Q: How can a binder grip a site that mixes greasy side chains, charged groups and a strand edge with backbone hydrogen bonds to satisfy? The target is a peptidase A2 domain-containing protein from Chloroflexota, and the binder a 66-residue miniprotein.

Target: MTTLIFPYKEKQHPVFGQVSRPVLAVDLFVPRFGQWLTVQDILADTGADLSVVPLALGRVFVDEVESGIPVSLRGSITAVSTANAFLHTLTARLGDLQFTMPVAIALENNVPPILGRRDALDRFVARFVNGEELILQV

Starting binder: MFTIEMQLDKDDPEYIYLGVTKEVAEALAKWLEEKLSNGDNDEHFKNMLINVKRALAGKPPKKKLE

Modelled complex:
């Protein structure tokens, strides 16, 4: 059994001053460099079907963003009626665990990096504990 | 391991934090320089290049969109 523990991090909030968010560090493989790049504060979001990265970060991983599968990300970042992201399969690593997952590369930069459910959070028993830490078990 | 800050949006005070080895930071800087020299005037690439170079030099990140 592998257990990974990610303490929440405090982030600024316009109403509450600070909130604690379940962020974690995920390694993503950059084929162009043959090396891993870590996204250090990716948000664990059980409300998201798909993992998401903003456009400029996505362009580091993929040469042709629009060669992916067009998708519309709903309810969190944009209007529902048009494609606003392109889906690409990336290789991810968490600790010693390596896997592939779909990642929606958004066509804009005003979205945070998000670790969603499909082939990502759903690979683990995920425990969101007291607003203080995220535990992923597999 | 180096941490590179990338501004999410010019109007957003939040940054994205990228962890890279020195080897990756150098490769990223070279790739970004190539993109910018070939007419890709993406402001986020410009910001990323500045911050990767500052990280390699041991300097704190610089705000560039204010």
């Amino acid at each position: 059994m592998t257990t990974l523990i990610f303490p929440y991090k405090e982030k600024q909030h316009p109403v509450f001053g600070q909130v604690s968010r379940p962020v974690l560090a995920v390694d993503l493989f950059v084929p162009r460099f043959g090396q891993w790049l870590t996204v250090q504060d990716i948000l664990a979001d059980t409300g998201a079907d798909l993992s998401v990265v903003p456009l400029a970060l996505g362009r580091v991983f993929v040469d042709e963003v629009e060669s992916g599968i067009p998708v519309s990300l709903r309810g969190s970042i944009t209007a529902v009626s048009t494609a606003n992201a392109f889906l690409h399969t990336l290789t991810a690593r968490l600790g010693d665990l390596q896997f592939t997952m779909p990642v929606a590369i958004a066509l804009e930069n005003n979205v945070p990096p998000i670790l969603g459910r499909r082939d990502a959070l759903d690979r683990f028993v995920a425990r969101f504990v007291n607003g203080e830490e995220l535990i992923l078990q597999v | 391991m180096f941490t590179i800050e990338m501004q999410l949006d010019k109007d957003d005070p939040e940054y994205i934090y990228l962890g890279v080895t020195k080897e990756v930071a150098e490769a990223l800087a070279k790739w970004l320089e190539e993109k910018l020299s070939n007419g890709d005037n993406d402001e986020h690439f410009k910001n990323m290049l500045i911050n990767v170079k500052r990280a390699l030099a041991g300097k704190p990140p610089k705000k560039k969109l204010e």

A: All structures and outcomes here are computational predictions, and none has been measured. Mutations are always in the binder, and each variant is compared with its parent, the best design so far.

Q: Binder L18 rests against target L37, V39 and L57, while E23 grazes target Q35. Is L18D with E23N an improvement?

A: No, it's predicted to be a large step backward. The binder shifts, D18 moves to target T38 and Q40, and N23 has no steady partner. A carboxylate probably suits that hydrophobic patch poorly.

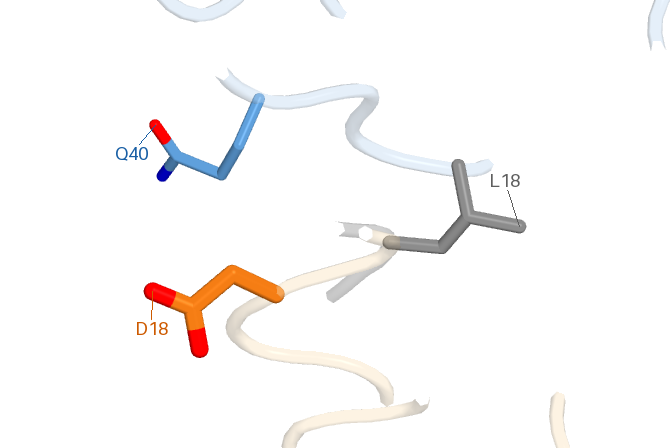
L18D near target Q40, with the old binder laid onto the new pose (old side chain gray, new orange, target blue). Only one of the repeated predictions is pictured each time, with dashes for its possible hydrogen bonds; the discussion ignores those that don't recur across predictions.

Q: Binder L8 touches target P54 and N109, D9 target N110, and M48 target V60. True or false: L8V, D9E and M48L, plus L18K at the hydrophobic patch, weaken modelled binding.

A: True, predicted binding is far weaker. V8 keeps its partners, E9 and L48 loosen, and K18 meets target Q40 in a shifted pose. Either charge seems unwelcome at 18.

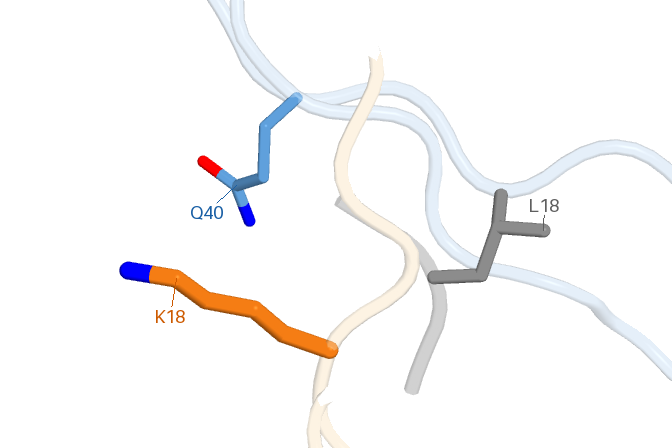
L18K near target Q40, with the old binder laid onto the new pose.

Q: What is expected from M6Y, I16V, E23K and A27L? M6 and E23 skim target L57 and Q35 respectively, I16 touches target P54 and P113, and A27 target F33.

A: Predicted binding improves, and this becomes the parent. Y6 hydrogen-bonds to target L57's backbone, while V16, K23 and L27 meet target P113, Q35 and F33 respectively. The new bond may help, though no mutation is isolated.

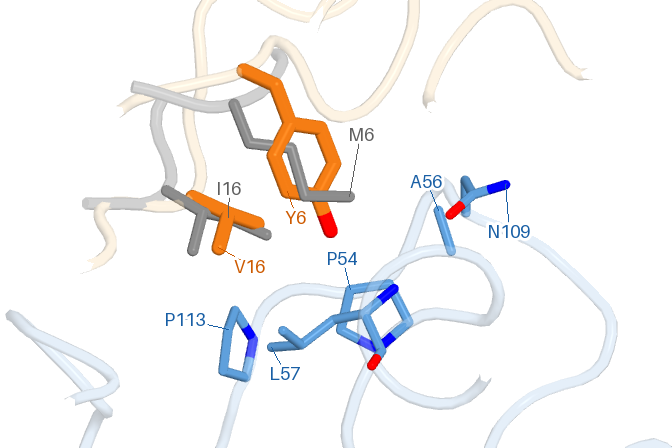
I16V and M6Y with target P54, L57 and P113.

Q: What's the verdict on D9F, V20I, L27F and M48P? In order, the old residues meet target N110 (faintly), L37, F33, and A56 with V60.

A: Strongly unfavourable in the prediction, with no reliable binding arrangement. Proline may disrupt the binder's second helix, but there are no contacts to confirm a cause.

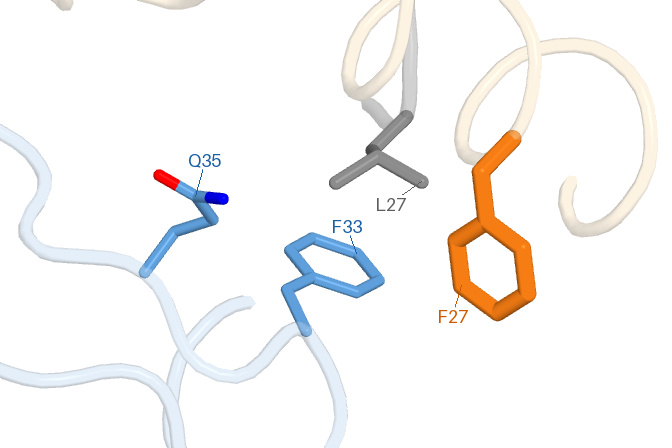
L27F with target F33 and Q35.

Q: Binder L27 leans on target F33, and F45 on target A56 and R59. Is L27T with F45A expected to retain less affinity?

A: Yes, far less is predicted. T27 still reaches target F33, but A45 has no lasting contact, suggesting that alanine is too small there.

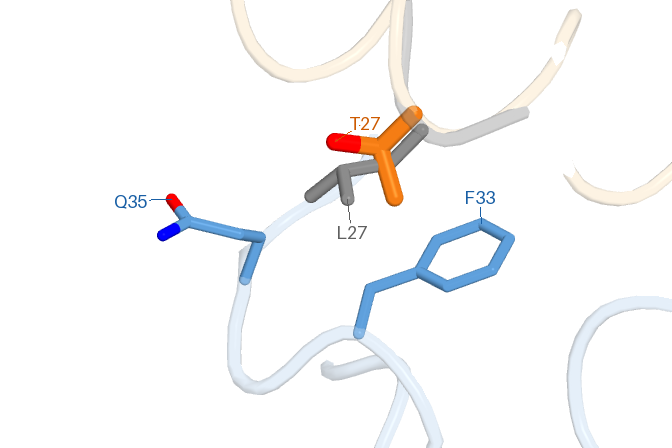
L27T with target F33 and Q35.

Q: Are Y6L, E14N, V24A and W31N predicted to make a stronger binder? Y6 bonds to target L57, E14 pairs with target R21, V24 touches target Q35, and W31 spans target R32, F33, R59 and V60.

A: No, a weaker one is expected. L6 and N14 disengage, while A24 keeps its partner. N31 hydrogen-bonds to target R32 and touches F33, probably a poor substitute for tryptophan's broad ring.

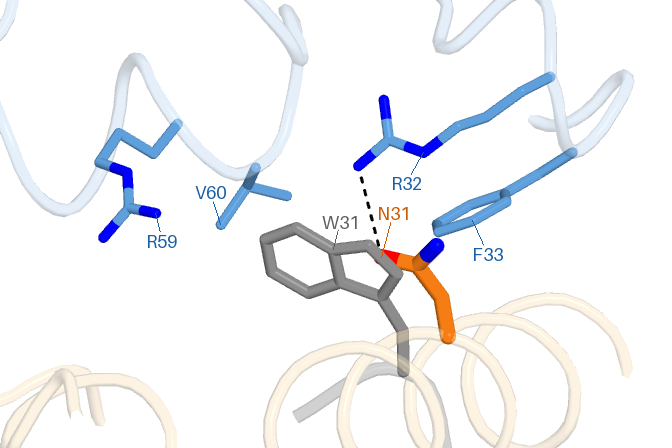
W31N with target R32, F33, R59 and V60.

Q: Binder G19 pairs backbones with target T38, and N47 has no steady contact. Is G19T with N47H an improvement?

A: Yes, a predicted improvement, and both carry forward. T19 keeps the pairing, lies against target T38 and Q40, and hydrogen-bonds to Q40. That may explain the gain, although H47 could contribute without contacting the target.

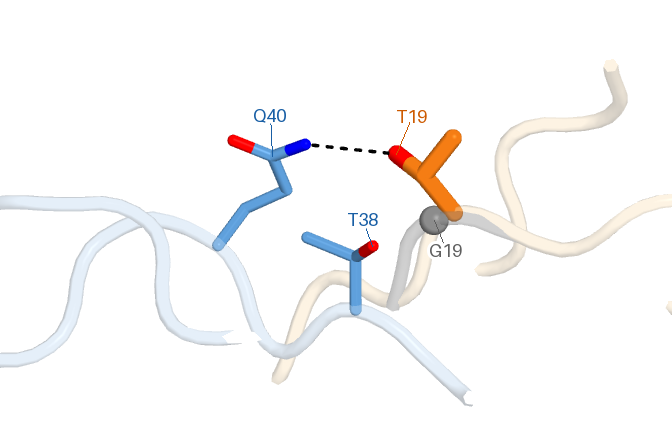
G19T with target T38 and Q40.

Q: True or false: L18N, K23T, H44D and F45K weaken predicted binding. L18 covers target L37 and V39, K23 target Q35, and F45 target A56 and R59; H44 touches target A56 and hydrogen-bonds to N109.

A: True, modelled binding is much worse, and no dependable pose emerges. Making hydrophobic contacts polar is a plausible cause.

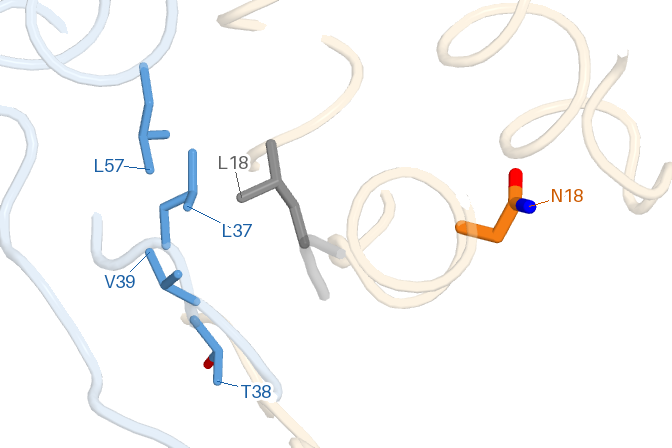
L18N with target L37, V39 and L57, the variant laid onto the parent's pose.

Q: What should Y6N with F45M do? Y6 bonds to target L57, and F45 sits against target A56 and R59.

A: It is expected to impair binding. M45 keeps both partners while N6 has none, so the lost tyrosine is the likelier cause.

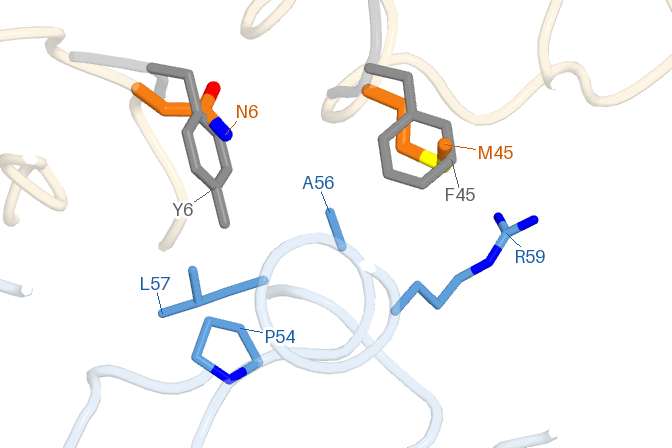
F45M and Y6N with target A56, L57 and R59.

Q: What's the verdict on K30E with V52A? Neither old residue steadily touches the target.

A: Neutral: predicted binding is unchanged, and the parent stays. The replacements also make no stable contact, which presumably explains it.

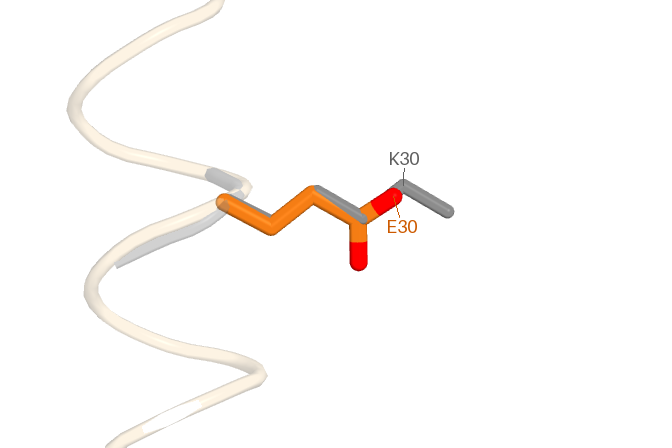
K30E, with no target residue close enough to draw.

Q: Do Y6M, L8I, D9N and K23E leave less computed affinity? Y6 bonds to target L57, L8 nestles against target P54, V111 and P112, D9 grazes target N110, and K23 touches target Q35.

A: Yes, less is predicted. M6 touches target A56 and L57 without the hydrogen bond, I8 meets target P54 and N109, N9 meets target N110, and E23 loosens. Again, losing tyrosine may matter.

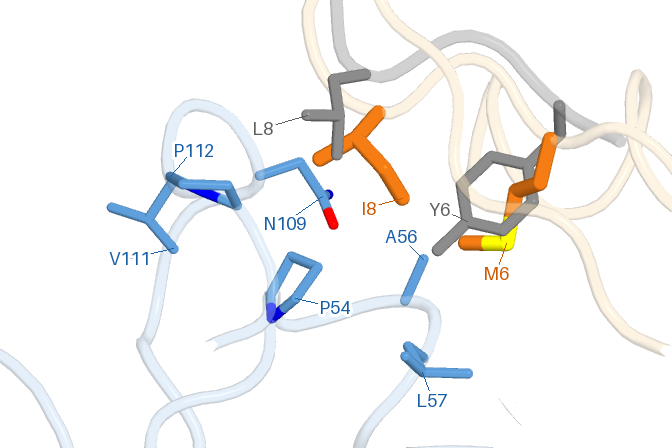
L8I and Y6M with target P54, L57, N109, V111 and P112.

Q: Is the variant with V16F, Y17T, V24W and L28E predicted to be a stronger binder? V16 touches target P113, Y17 pairs backbones with target Q40 and touches D41, V24 meets target Q35, and L28 target F33 and V60.

A: No, it is predicted to be far weaker, with no trustworthy pose. Charge against a hydrophobic surface or crowding by larger rings could be responsible.

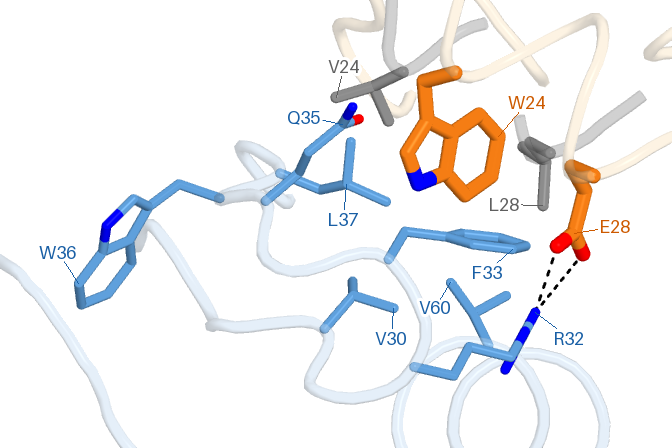
V24W and L28E with target F33, Q35, L37 and V60.

Q: Binder L8 lies on target P54, V111 and P112, and T19 bonds to target T38 and Q40. Is L8I with T19G an improvement?

A: No, it's predicted to be on par, so the parent stays. I8 meets target N110 and P112, G19 keeps the backbone pairing, and binder T3 hydrogen-bonds to target Q40, perhaps compensating for T19.

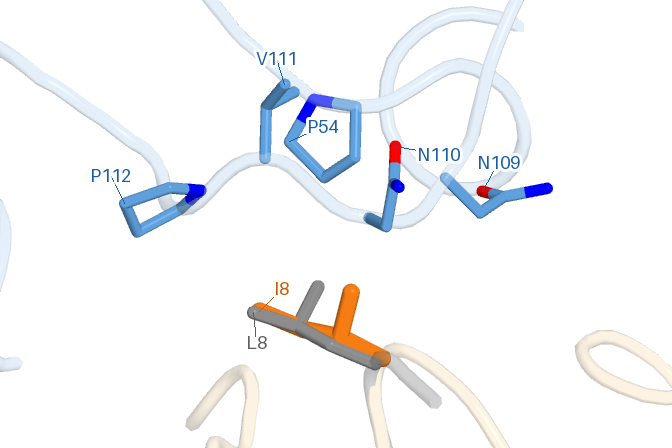
L8I with target P54, N110, V111 and P112.

Q: True or false: T19V, V24S, L27S and H44Q weaken predicted binding. In order, the old residues engage target T38 with Q40, Q35, F33, and A56 with N109.

A: False; modelled binding is about as good, and the parent stays. All keep those partners. V19 loses the hydrogen bond to target Q40, but both serines bond to target Q35, possibly offsetting it.

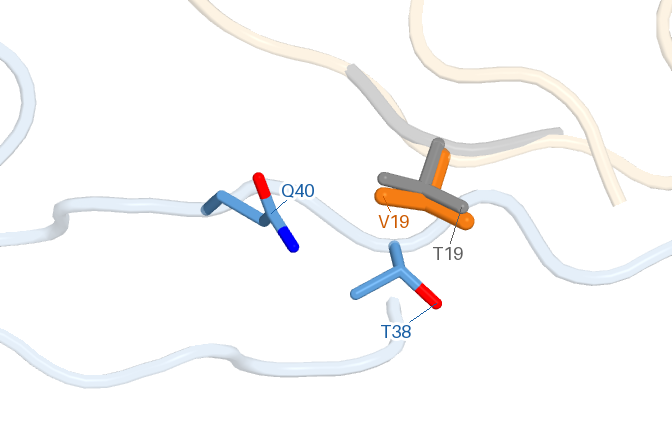
T19V with target T38 and Q40.

Q: What is expected from D12S with F45L? D12 has no steady partner, and F45 touches target A56 and R59.

A: Binding is expected to improve, and both carry forward. L45 keeps target A56, and S12 brushes target N110. Binder D9 now settles against N110, and binder D42 hydrogen-bonds to target N109, so the benefit may be indirect.

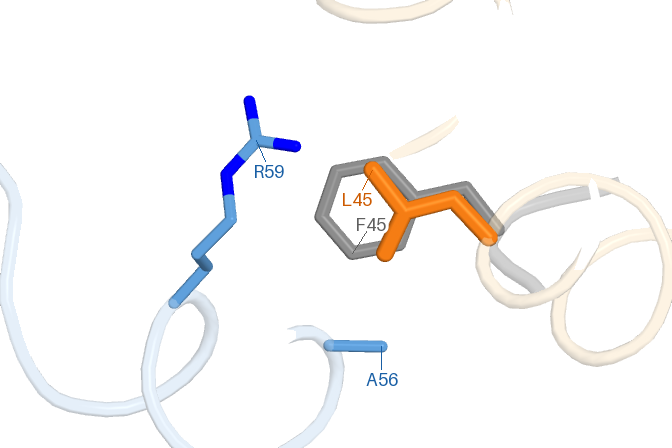
F45L with target A56 and R59.

Q: What's the verdict on P13R with D40I? P13 skims target Q12, and D40 forms a salt bridge with target R59.

A: Unfavourable, with weaker predicted binding. R13 and I40 only graze those partners, so the lost salt bridge is the likely cost.

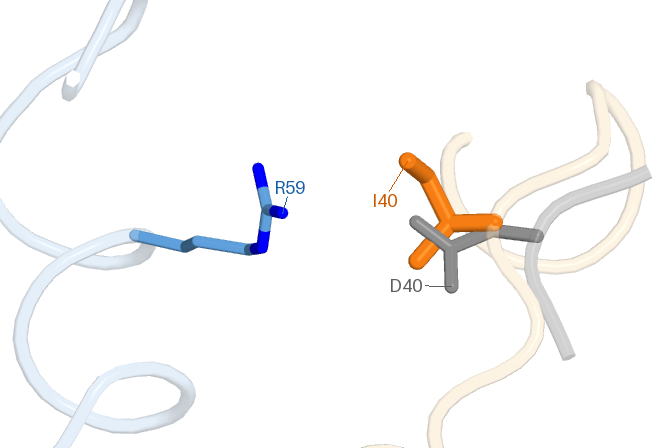
D40I with target R59.

Q: Binder D9 hydrogen-bonds to target N110, and L28 rests on target F33 and V60. Is D9A with L28R predicted to retain less affinity?

A: Yes, far less is expected, and no credible pose appears. Charge at 28 again looks suspect, though alanine also forfeits D9's bond.

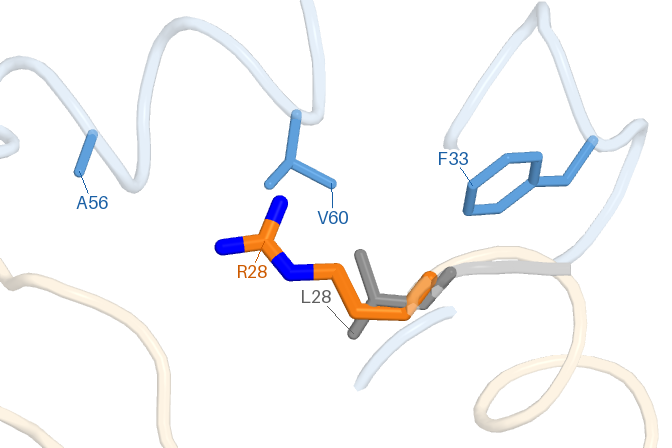
L28R with target F33, A56 and V60, the variant laid onto the parent's pose.

Q: Are Y6K, D9Q, S12R and Y17N expected to make a stronger binder? Y6 engages target A56 and L57, D9 bonds to target N110, which S12 brushes, and Y17 lies along target Q40 and D41.

A: No, a much weaker one is predicted. K6, Q9 and R12 hold no steady contacts. N17 keeps the backbone pairing and hydrogen-bonds to target D41, apparently too little compensation.

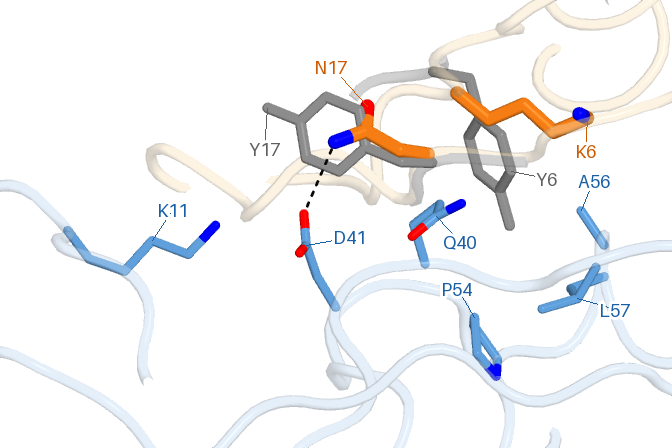
Y17N and Y6K with target Q40, D41, A56 and L57.

Q: Which design is best overall?

A: The one carrying M6Y, D12S, I16V, G19T, E23K, A27L, F45L and N47H. It is predicted to bind far better than the start, with a confidently modelled interface.

Final binder: MFTIEYQLDKDSPEYVYLTVTKKVAELLAKWLEEKLSNGDNDEHLKHMLINVKRALAGKPPKKKLE

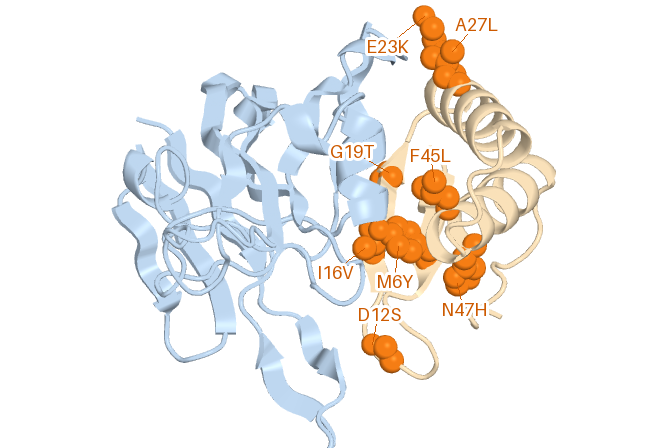
The final complex, with the target pale blue, the binder pale orange and side chains that differ from the start as orange spheres.

Q: What does this target want from a binder?

A: The predictions favour a strand whose positions 17 and 19 pair backbones with target Q40 and T38, with several side chains tolerated at 19. Around it they favour hydrophobic contacts: L18 on target L37 and V39, L28 and W31 on target F33 and V60, and leucine at 45 on target A56.

The favoured polar contacts are Y6 to target L57's backbone, D40 to target R59, and hydrogen bonds from positions 9, 42 and 44 to the target's N109–N110 loop. The predictions argue against charge at 18 or 28, alanine at 45, proline in the second helix, and replacing Y6 or D40. Because the mutations come in groups, each of these preferences remains an inference.